# Shaping a nanobody against a halobacterial output domain

The target is a halobacterial output domain-containing protein from Halobacteria, and its sequence here may represent a single domain. The modelled site combines a helical face, a neighbouring strand and nearby loops, with hydrophobic side chains bordered by acidic ones.

Target sequence: MTFNRETGTYWAEFDGCALQPAVAVVYAVAEASQTDPLSLPPLQSVLDAEALNALVETNKNSQSQTDITVSFEYADHHVVLKEHGRIVITPPSAENR

Starting nanobody sequence: QVQLVESGGGLVQAGGSLRLSCAASGRTFGVLAMGWFRQAPGKEREIVGAISRRGGTTYYADSVRGRVTISRDYAQNTVYLQMNSLKPEDTAVYYCAAIARRPGSSPLTGDYLVYWGQGTQVTVSS

Predicted complex (target, then binder):
């Protein structure tokens, strides 16, 4: 996982053959926030994780010229799931230091 | 095992709006999401967007984000695609799709099937 100082975001990649997208999102947010994945809220509490996995796998097999990009809020982070197993995470604002 | 019937296609002027409907029947309890794909002449079929069965979460392709809305009725047997600010490049055959887990597979394997409707033509004139 790499931090991009120009955008203030964390960048991660995962192997879609070894890991389902919903699981990869949980691990990426845990790493970005430096917490135990088991201490994060269940992803199912904010979205349908199985539907997310199904959609991502179906899009990979459609021969589409347009990449689907999925974005959502999870554990106070903005998450963007991109093609080829890429995840971009924007951490919460430090408004009240 | 899932049958899908699209309706609502037609001819519309650029800048106009159109609403597509998709009615699902058959063995729908394995369906995880329903959505819309489109195929323009000479191009490959591409996703437009989808709505999950649980929780009603919507997903959209970047090319249509902000111009389309996917919704369902409360009986969960019909999905709608509202398209606004239509452009000539939106001209395509629009297919309803239902995405389901392959019978006998595990959620952990990621083995899915897609059921397709027959398609409905949308033509956007300049």
């Amino acid at each position: 996982m790499t931090f991009n100082r120009e955008t203030g975001t964390y960048w991660a990649e995962f192997d879609g053959c070894a890991l389902q997208p919903a699981v990869a999102v949980v691990y990426a947010v845990a790493e970005a926030s430096q917490t135990d994945p088991l201490s994060l809220p269940p992803l199912q509490s904010v979205l349908d994780a199985e539907a997310l996995n199904a959609l991502v796998e179906t899009n990979k097999n459609s021969q589409s010229q347009t990449d689907i990009t999925v974005s959502f809020e999870y554990a106070d982070h903005h998450v963007v799931l991109k093609e080829h197993g890429r995840i971009v995470i924007t951490p919460p604002s430090a408004e009240n230091r | 095992q899932v049958q899908l019937v699209e309706s609502g296609g037609g001819l519309v002027q650029a800048g106009g709006s159109l609403r597509l409907s998709c009615a699902a029947s058959g063995r729908t309890f394995g369906v995880l999401a329903m959505g819309w794909f489109r195929q323009a002449p000479g191009k490959e079929r591409e996703i437009v967007g989808a709505i999950s069965r649980r929780g009603g979460t919507t997903y959209y392709a970047d090319s249509v984000r902000g111009r389309v809305t996917i919704s369902r009725d409360y009986a969960q047997n019909t999905v709608y695609l509202q398209m606004n600010s239509l452009k000539p490049e939106d001209t395509a055959v629009y297919y309803c799709a239902a995405i389901a887990r392959r019978p006998g597979s595990s959620p952990l394997t990621g083995d899915y099937l897609v059921y397709w409707g027959q398609g409905t033509q949308v033509t956007v004139s300049s």

All structures and binding outcomes below are computed predictions, and none has been measured. Residues are numbered sequentially along each chain, not by an antibody scheme. Each candidate is made from, and compared with, the incumbent, meaning the best nanobody so far.

## 1. L32Y/L108M

The binder's Leu32, in CDR1, rests against target Glu50, while the backbone of its CDR3 Leu108 hydrogen-bonds to target Gln20. What happens when they become tyrosine and methionine?

The pair is predicted to be deleterious, so the starting design stays. No reliable pose emerges, and neither substitution can be blamed individually.

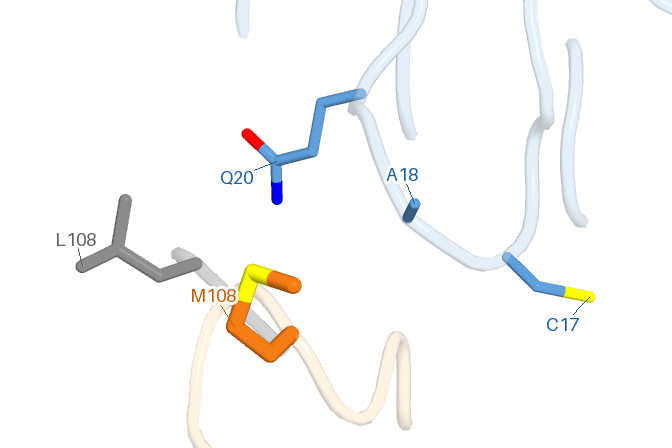
L108M is overlaid on the earlier pose near target Cys17, Ala18 and Gln20, with the old side chain gray, the new one orange and target residues blue. Only one of the repeated predictions is pictured each time, with dashes for its possible hydrogen bonds; some don't hold up in repeat predictions, and the text doesn't count them.

## 2. G56K

Gly56, in the binder's CDR2, has no consistent contact with the target. How does lysine fare here?

This candidate is predicted to bind more weakly and is set aside. Its placement is uncertain, so contacts offer no explanation. The loop, with its present neighbouring residues, may accommodate lysine poorly.

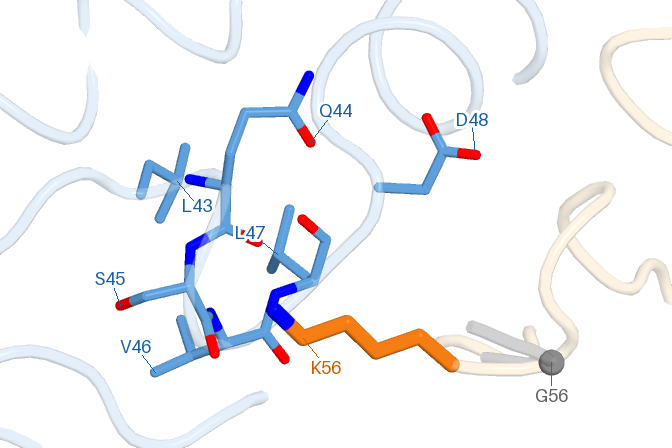
G56K is overlaid on the earlier pose beside target Leu43 through Asp48.

## 3. I99A/Y112F

In the binder's CDR3, Ile99 touches target Ala54 and Leu55, and Tyr112 lies against target Asn53, Ala54 and Glu57. What follows from shortening the first and removing the hydroxyl from the second?

Together the substitutions are predicted to diminish binding, and both are dropped. The complex cannot be modelled with confidence. Lost hydrophobic contact with the helix is plausible, but the two effects cannot be separated.

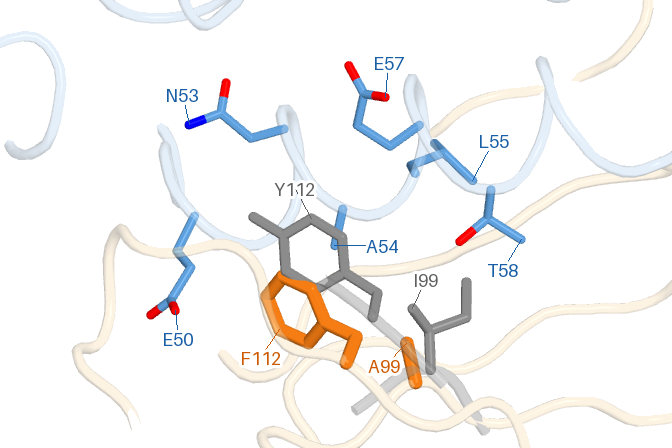
I99A/Y112F is overlaid on the earlier pose near target Asn53, Ala54, Leu55 and Glu57.

## 4. S52K

The binder's Ser52, in CDR2, sits against target Asp48. What does a positively charged lysine do beside this acid?

It is predicted to be damaging, and serine stays. No dependable pose supports a salt bridge. The position may have too little room for a long side chain, however complementary its charge.

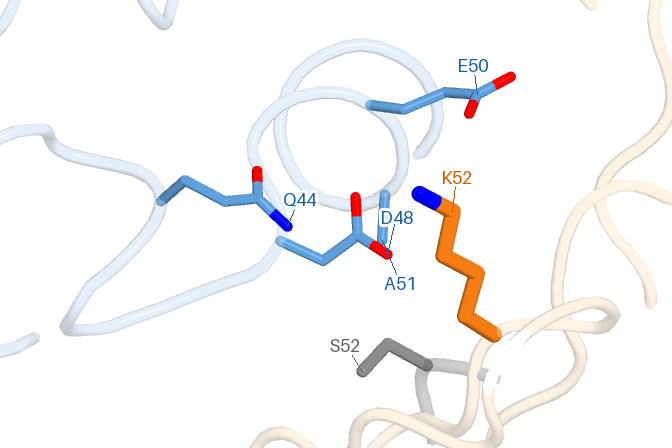
S52K is shown with target Gln44, Asp48, Glu50 and Ala51.

## 5. R54K/Y59V

In the binder's CDR2, Arg54 grazes target Asp48, while Tyr59 covers target Leu52, Leu55 and Val70. How do lysine and valine compare?

The combination is predicted to be neutral, and the incumbent stays. Lys54 still only brushes target Asp48, while Val59 meets target Leu55, Ile68 and Val70. The pose shifts: among other changes, binder Ala33 gains target Leu55 and binder Ile99 loses target Ala54. Gains and losses may roughly cancel.

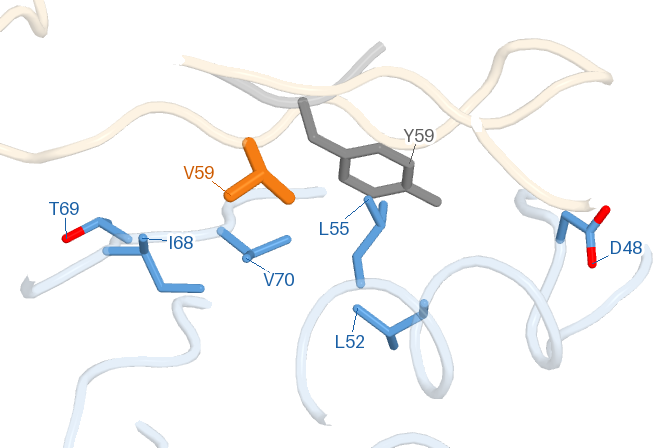
Y59V is shown with target Leu52, Leu55, Ile68 and Val70.

## 6. L32F/L108G

Binder Leu32 contacts target Glu50, and binder Leu108 bonds through its backbone to target Gln20. What if they become phenylalanine and glycine?

The candidate is predicted to bind more weakly and is discarded. It has no trustworthy pose. A ring might crowd the helix, or glycine might loosen CDR3, but neither effect is isolated.

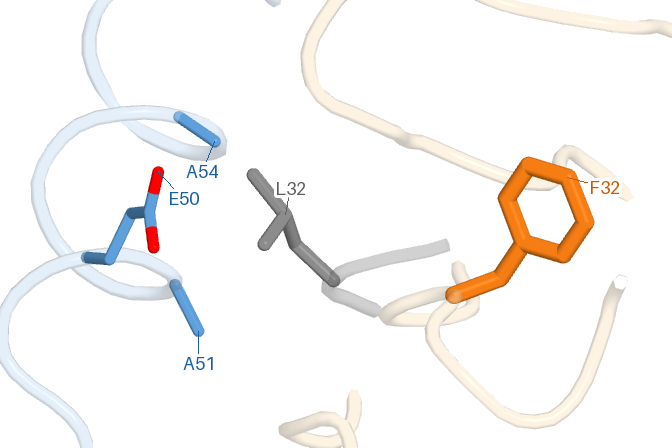
L32F is overlaid on the earlier pose near target Glu50, Ala51 and Ala54.

## 7. S52D

Binder Ser52 offers a small, uncharged side chain to target Asp48. How does aspartate perform in its place?

The substitution is predicted to be deleterious and is not kept. The pose is unresolved. Repulsion between the acids is possible, but since lysine also fares poorly, a preference for something small and neutral fits both results better.

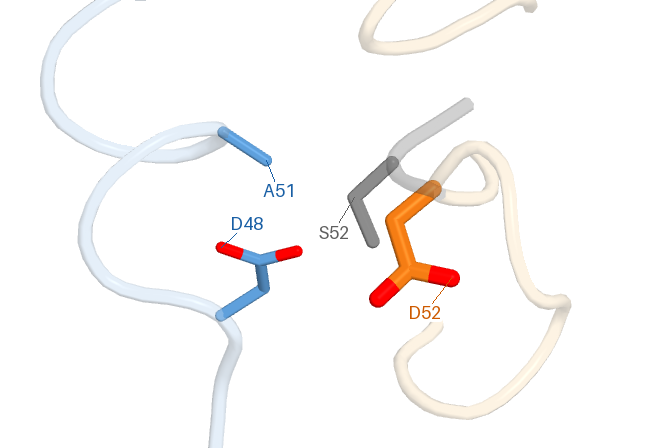
S52D is shown with target Asp48 and Ala51.

## 8. S52D/Y112F

Binder Ser52 adjoins target Asp48, and binder Tyr112 spans target Asn53, Ala54 and Glu57. What results from pairing aspartate at the first position with phenylalanine at the second?

This pairing is predicted to be damaging, leaving the incumbent in place. No convincing complex forms in the model. S52D is already unfavorable alone, so the importance of the tyrosine hydroxyl remains unknown.

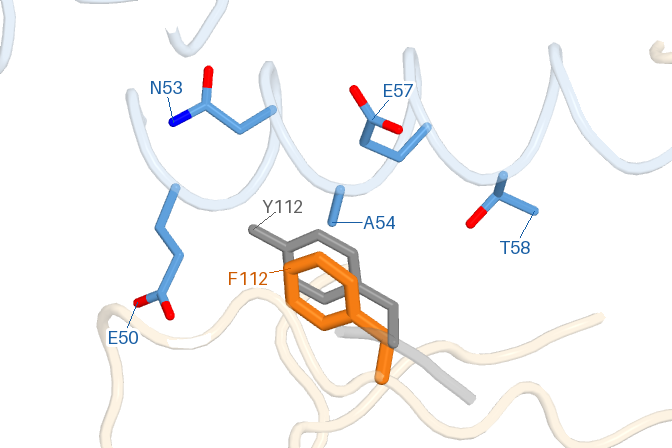
Y112F is overlaid on the earlier pose near target Asn53, Ala54 and Glu57.

## 9. R101H

Arg101, in the binder's CDR3, forms a salt bridge with target Glu50. What is the effect of histidine?

Histidine is predicted to diminish binding, so arginine remains. The new geometry is uncertain, but a shorter, mostly uncharged side chain would probably give up the salt bridge.

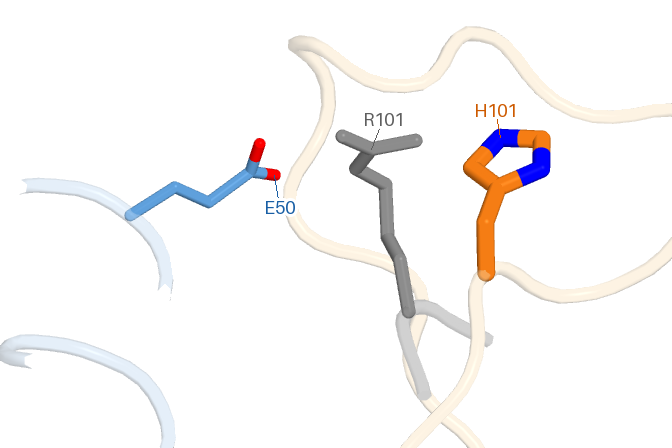
R101H is overlaid on the earlier pose beside target Glu50.

## 10. I99V

Binder Ile99 leans on target Ala54 and Leu55. How does valine, one carbon smaller, compare?

The valine candidate is predicted to bind more weakly and is dropped. It cannot be placed reliably. One inference is that reaching the helix takes isoleucine's full length.

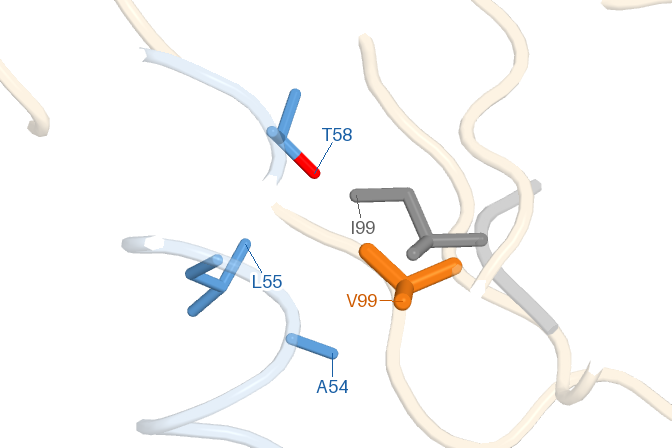
I99V is shown with target Ala54, Leu55 and Thr58.

## 11. T57P/T58E

In the binder's CDR2, Thr57 touches target Leu47, while binder Thr58 has no lasting contact. What do proline and glutamate do here?

The pair is predicted to be beneficial, and this candidate becomes the incumbent. Pro57 nestles against target Leu47, Val70 and Phe72, whereas Glu58 only skims Val70. Binder Asp62 gains a backbone-to-backbone hydrogen bond with target Asp67, despite their like charges, and binder Val114 leaves target Thr58. Proline's broader hydrophobic contact may help, though the credit belongs to the pair.

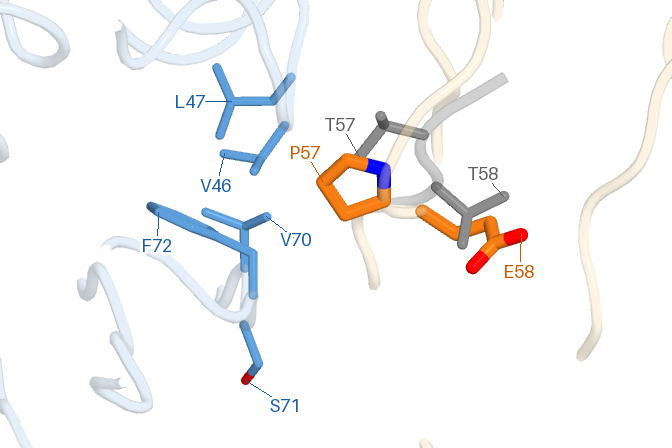
T57P/T58E is shown near target Leu47, Val70 and Phe72, with the old binder overlaid on the new pose.

## 12. I99A

In the new incumbent, binder Ile99 contacts target Leu55 and Thr58. What does alanine do as a lone substitution?

It is predicted to be severely damaging and is rejected. No credible pose is found, but a methyl group probably leaves empty the space that isoleucine fills against the helix.

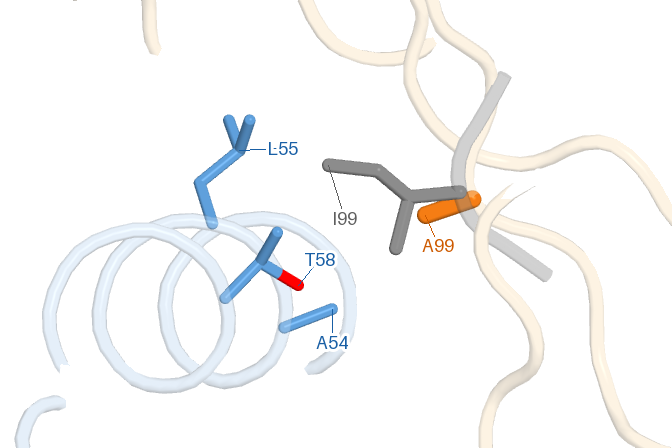
I99A is overlaid on the earlier pose near target Ala54, Leu55 and Thr58.

## 13. Y59L

Binder Tyr59 lies across target Leu52, Leu55 and Val70. What happens when leucine replaces it?

Leucine is predicted to boost binding greatly and is carried forward. It contacts target Leu55, Ile68 and Val70. Binder Pro57 gains target Leu52, and binder Asp62 gains contact with target Ile68 and a salt bridge to target Lys82. Binder Glu46 and Ser52 lose hydrogen bonds, and binder Ala50 leaves target Leu55.

Leucine may fit the hydrophobic patch between helix and strand better than a bulky ring with a polar tip. Valine reaches the same residues without a predicted gain, so exact shape may matter, although that candidate also carries R54K and lacks T57P/T58E.

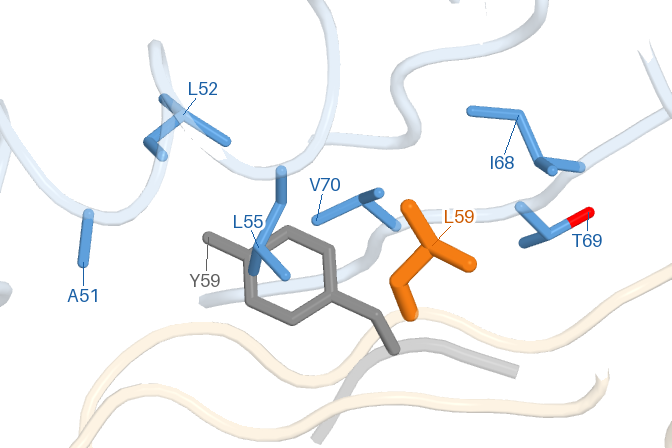
Y59L is shown with target Leu52, Leu55, Ile68 and Val70.

## 14. I99V

Binder Ile99 now rests on target Thr58. How does valine fare in this setting?

It is predicted to be deleterious, and isoleucine stays. Val99 makes only glancing contact with target Ala54 and Thr58. Binder Ala50 regains target Leu55, which apparently does not compensate for the shorter reach.

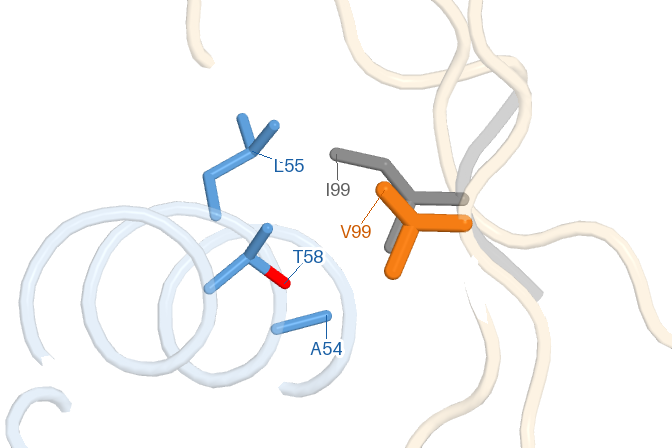
I99V is shown beside target Ala54, Leu55 and Thr58.

## 15. G56K

Binder Gly56 now lightly brushes target Leu47. What does lysine do in the current CDR2?

This candidate is predicted to bind far more tightly and becomes the incumbent. Lys56 lies against target Leu47 and forms a backbone-to-backbone hydrogen bond with target Asp48. Binder Arg54 also settles against that aspartate, while binder Leu32 and Pro107 lose contact with target Ala54 and Glu50, respectively.

No lysine salt bridge appears, so the benefit probably comes from packing and backbone pairing. The contrast with candidate 2 suggests that the intervening CDR2 substitutions position the loop to make use of lysine.

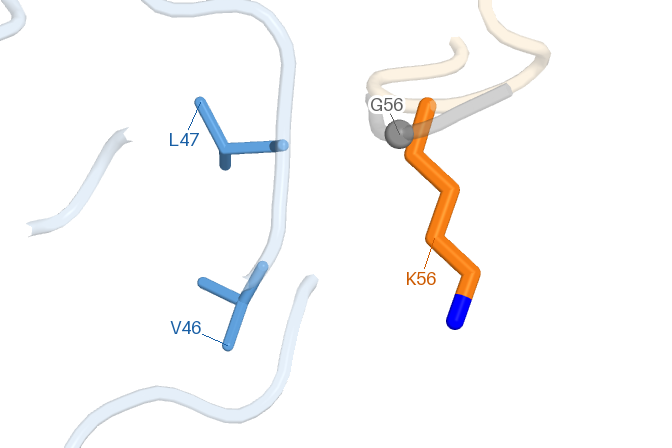
G56K is shown with target Val46 and Leu47.

## 16. L32G

Binder Leu32 sits against target Glu50 and Ala51. What follows from removing its side chain?

The removal is predicted to diminish binding sharply, so leucine is retained. Gly32 scarcely reaches target Ala51. Binder Pro57 and Pro107 pick up target Val70 and Glu50, respectively, but these contacts seem unable to replace leucine's coverage of the helix.

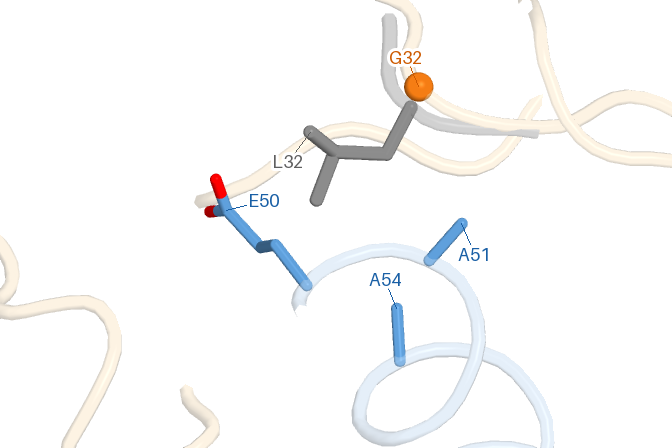
L32G is shown with target Glu50, Ala51 and Ala54.

## 17. P57L

Binder Pro57 touches target Leu47 and Leu52. How does the larger, more flexible leucine compare?

Leucine is predicted to be damaging, and proline stays. Leu57 reaches target Ala51, Leu52, Val70 and Phe72. Binder Ser52 and Arg53 gain hydrogen bonds to target Asp48, but binder Lys56 loses its backbone bond to that residue. The loop shape that proline supports may matter more than extra contacts.

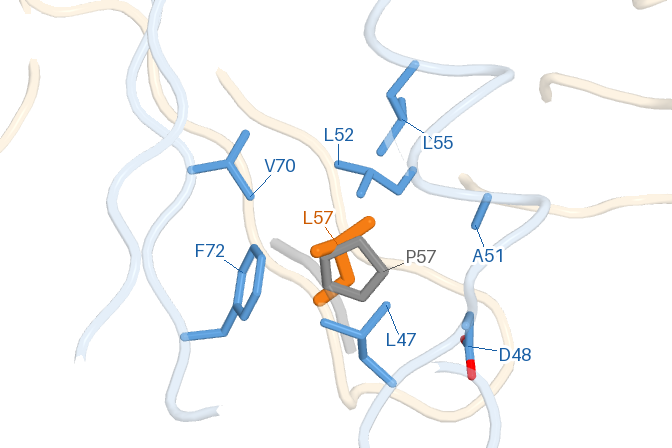
P57L is shown with target Leu47, Asp48, Ala51, Leu52, Val70 and Phe72.

## 18. I99G

Binder Ile99 still presses against target Thr58. What is the effect of glycine?

The candidate is predicted to bind much more weakly and is discarded. Gly99 keeps no stable contact with the target. As with valine and alanine, lost hydrophobic reach is the likely cause.

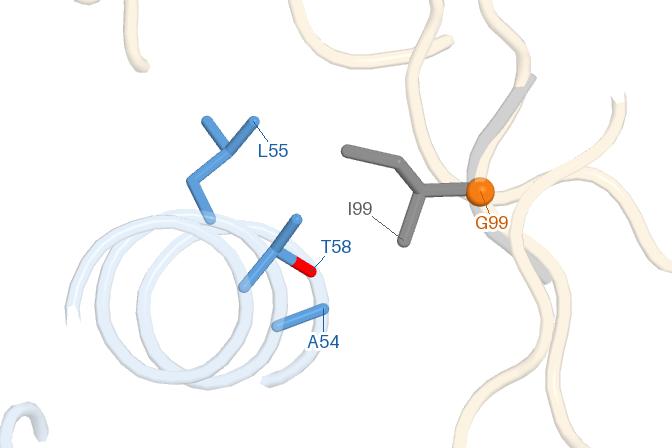
I99G is shown with target Ala54, Leu55 and Thr58.

## 19. L59P/L108I

Binder Leu59 contacts target Leu55, Ile68 and Val70, while binder Leu108 just grazes target Gln20. What happens with proline and isoleucine in their places?

The pair is predicted to be strongly deleterious, and the incumbent stands. There is no reliable pose to inspect. Proline could distort the binder's backbone beside the target strand, but a contribution from L108I cannot be excluded.

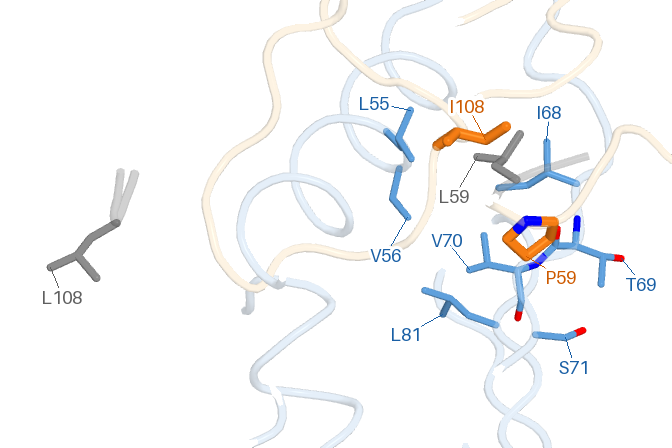
L59P/L108I is overlaid on the earlier pose, with target Leu55, Ile68, Thr69 and Val70 drawn.

## The resulting design

The best design overall is candidate 15, which carries G56K/T57P/T58E/Y59L and is predicted to bind far more tightly than the starting nanobody, through a confidently modelled interface.

Final sequence: QVQLVESGGGLVQAGGSLRLSCAASGRTFGVLAMGWFRQAPGKEREIVGAISRRGKPELYADSVRGRVTISRDYAQNTVYLQMNSLKPEDTAVYYCAAIARRPGSSPLTGDYLVYWGQGTQVTVSS

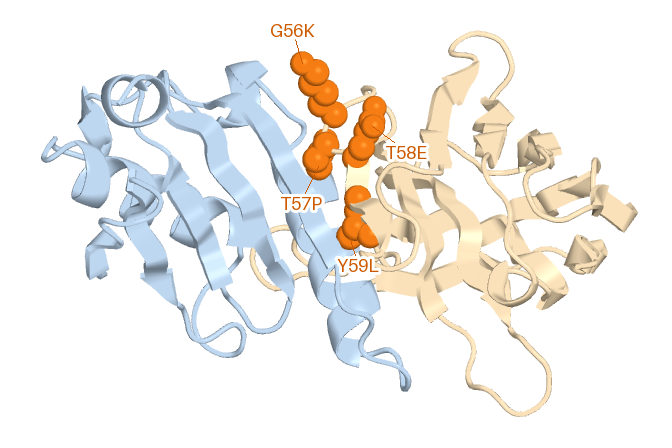
The whole final complex shows the target in pale blue and the binder in pale orange, with side chains that differ from the start as orange spheres.

## What this target wants from a binder

In CDR2, the predictions favor leucine at position 59 against target Leu55, Ile68 and Val70, and proline at 57 against target Leu47 and Leu52. The proline arrives together with binder Glu58, whose own contribution is unknown. With these in place, lysine is favored at 56, beside target Leu47 and Asp48.

Along the target helix, the predictions favor substantial aliphatic side chains, namely binder Leu32 and Ile99, and the long, positive Arg101 opposite target Glu50. Binder Tyr112 also covers this helix, while framework Tyr60 and Asp62 pair their backbones with target Thr69 and Asp67, although none of these three binder residues is tested alone.

The predictions argue against shrinking binder position 99, stripping the side chain from 32, placing lysine or aspartate at 52, exchanging Pro57 for leucine, or replacing Arg101 with histidine. They also suggest that added contacts or a complementary charge guarantee nothing, and that a substitution can deserve another try once its neighbours change.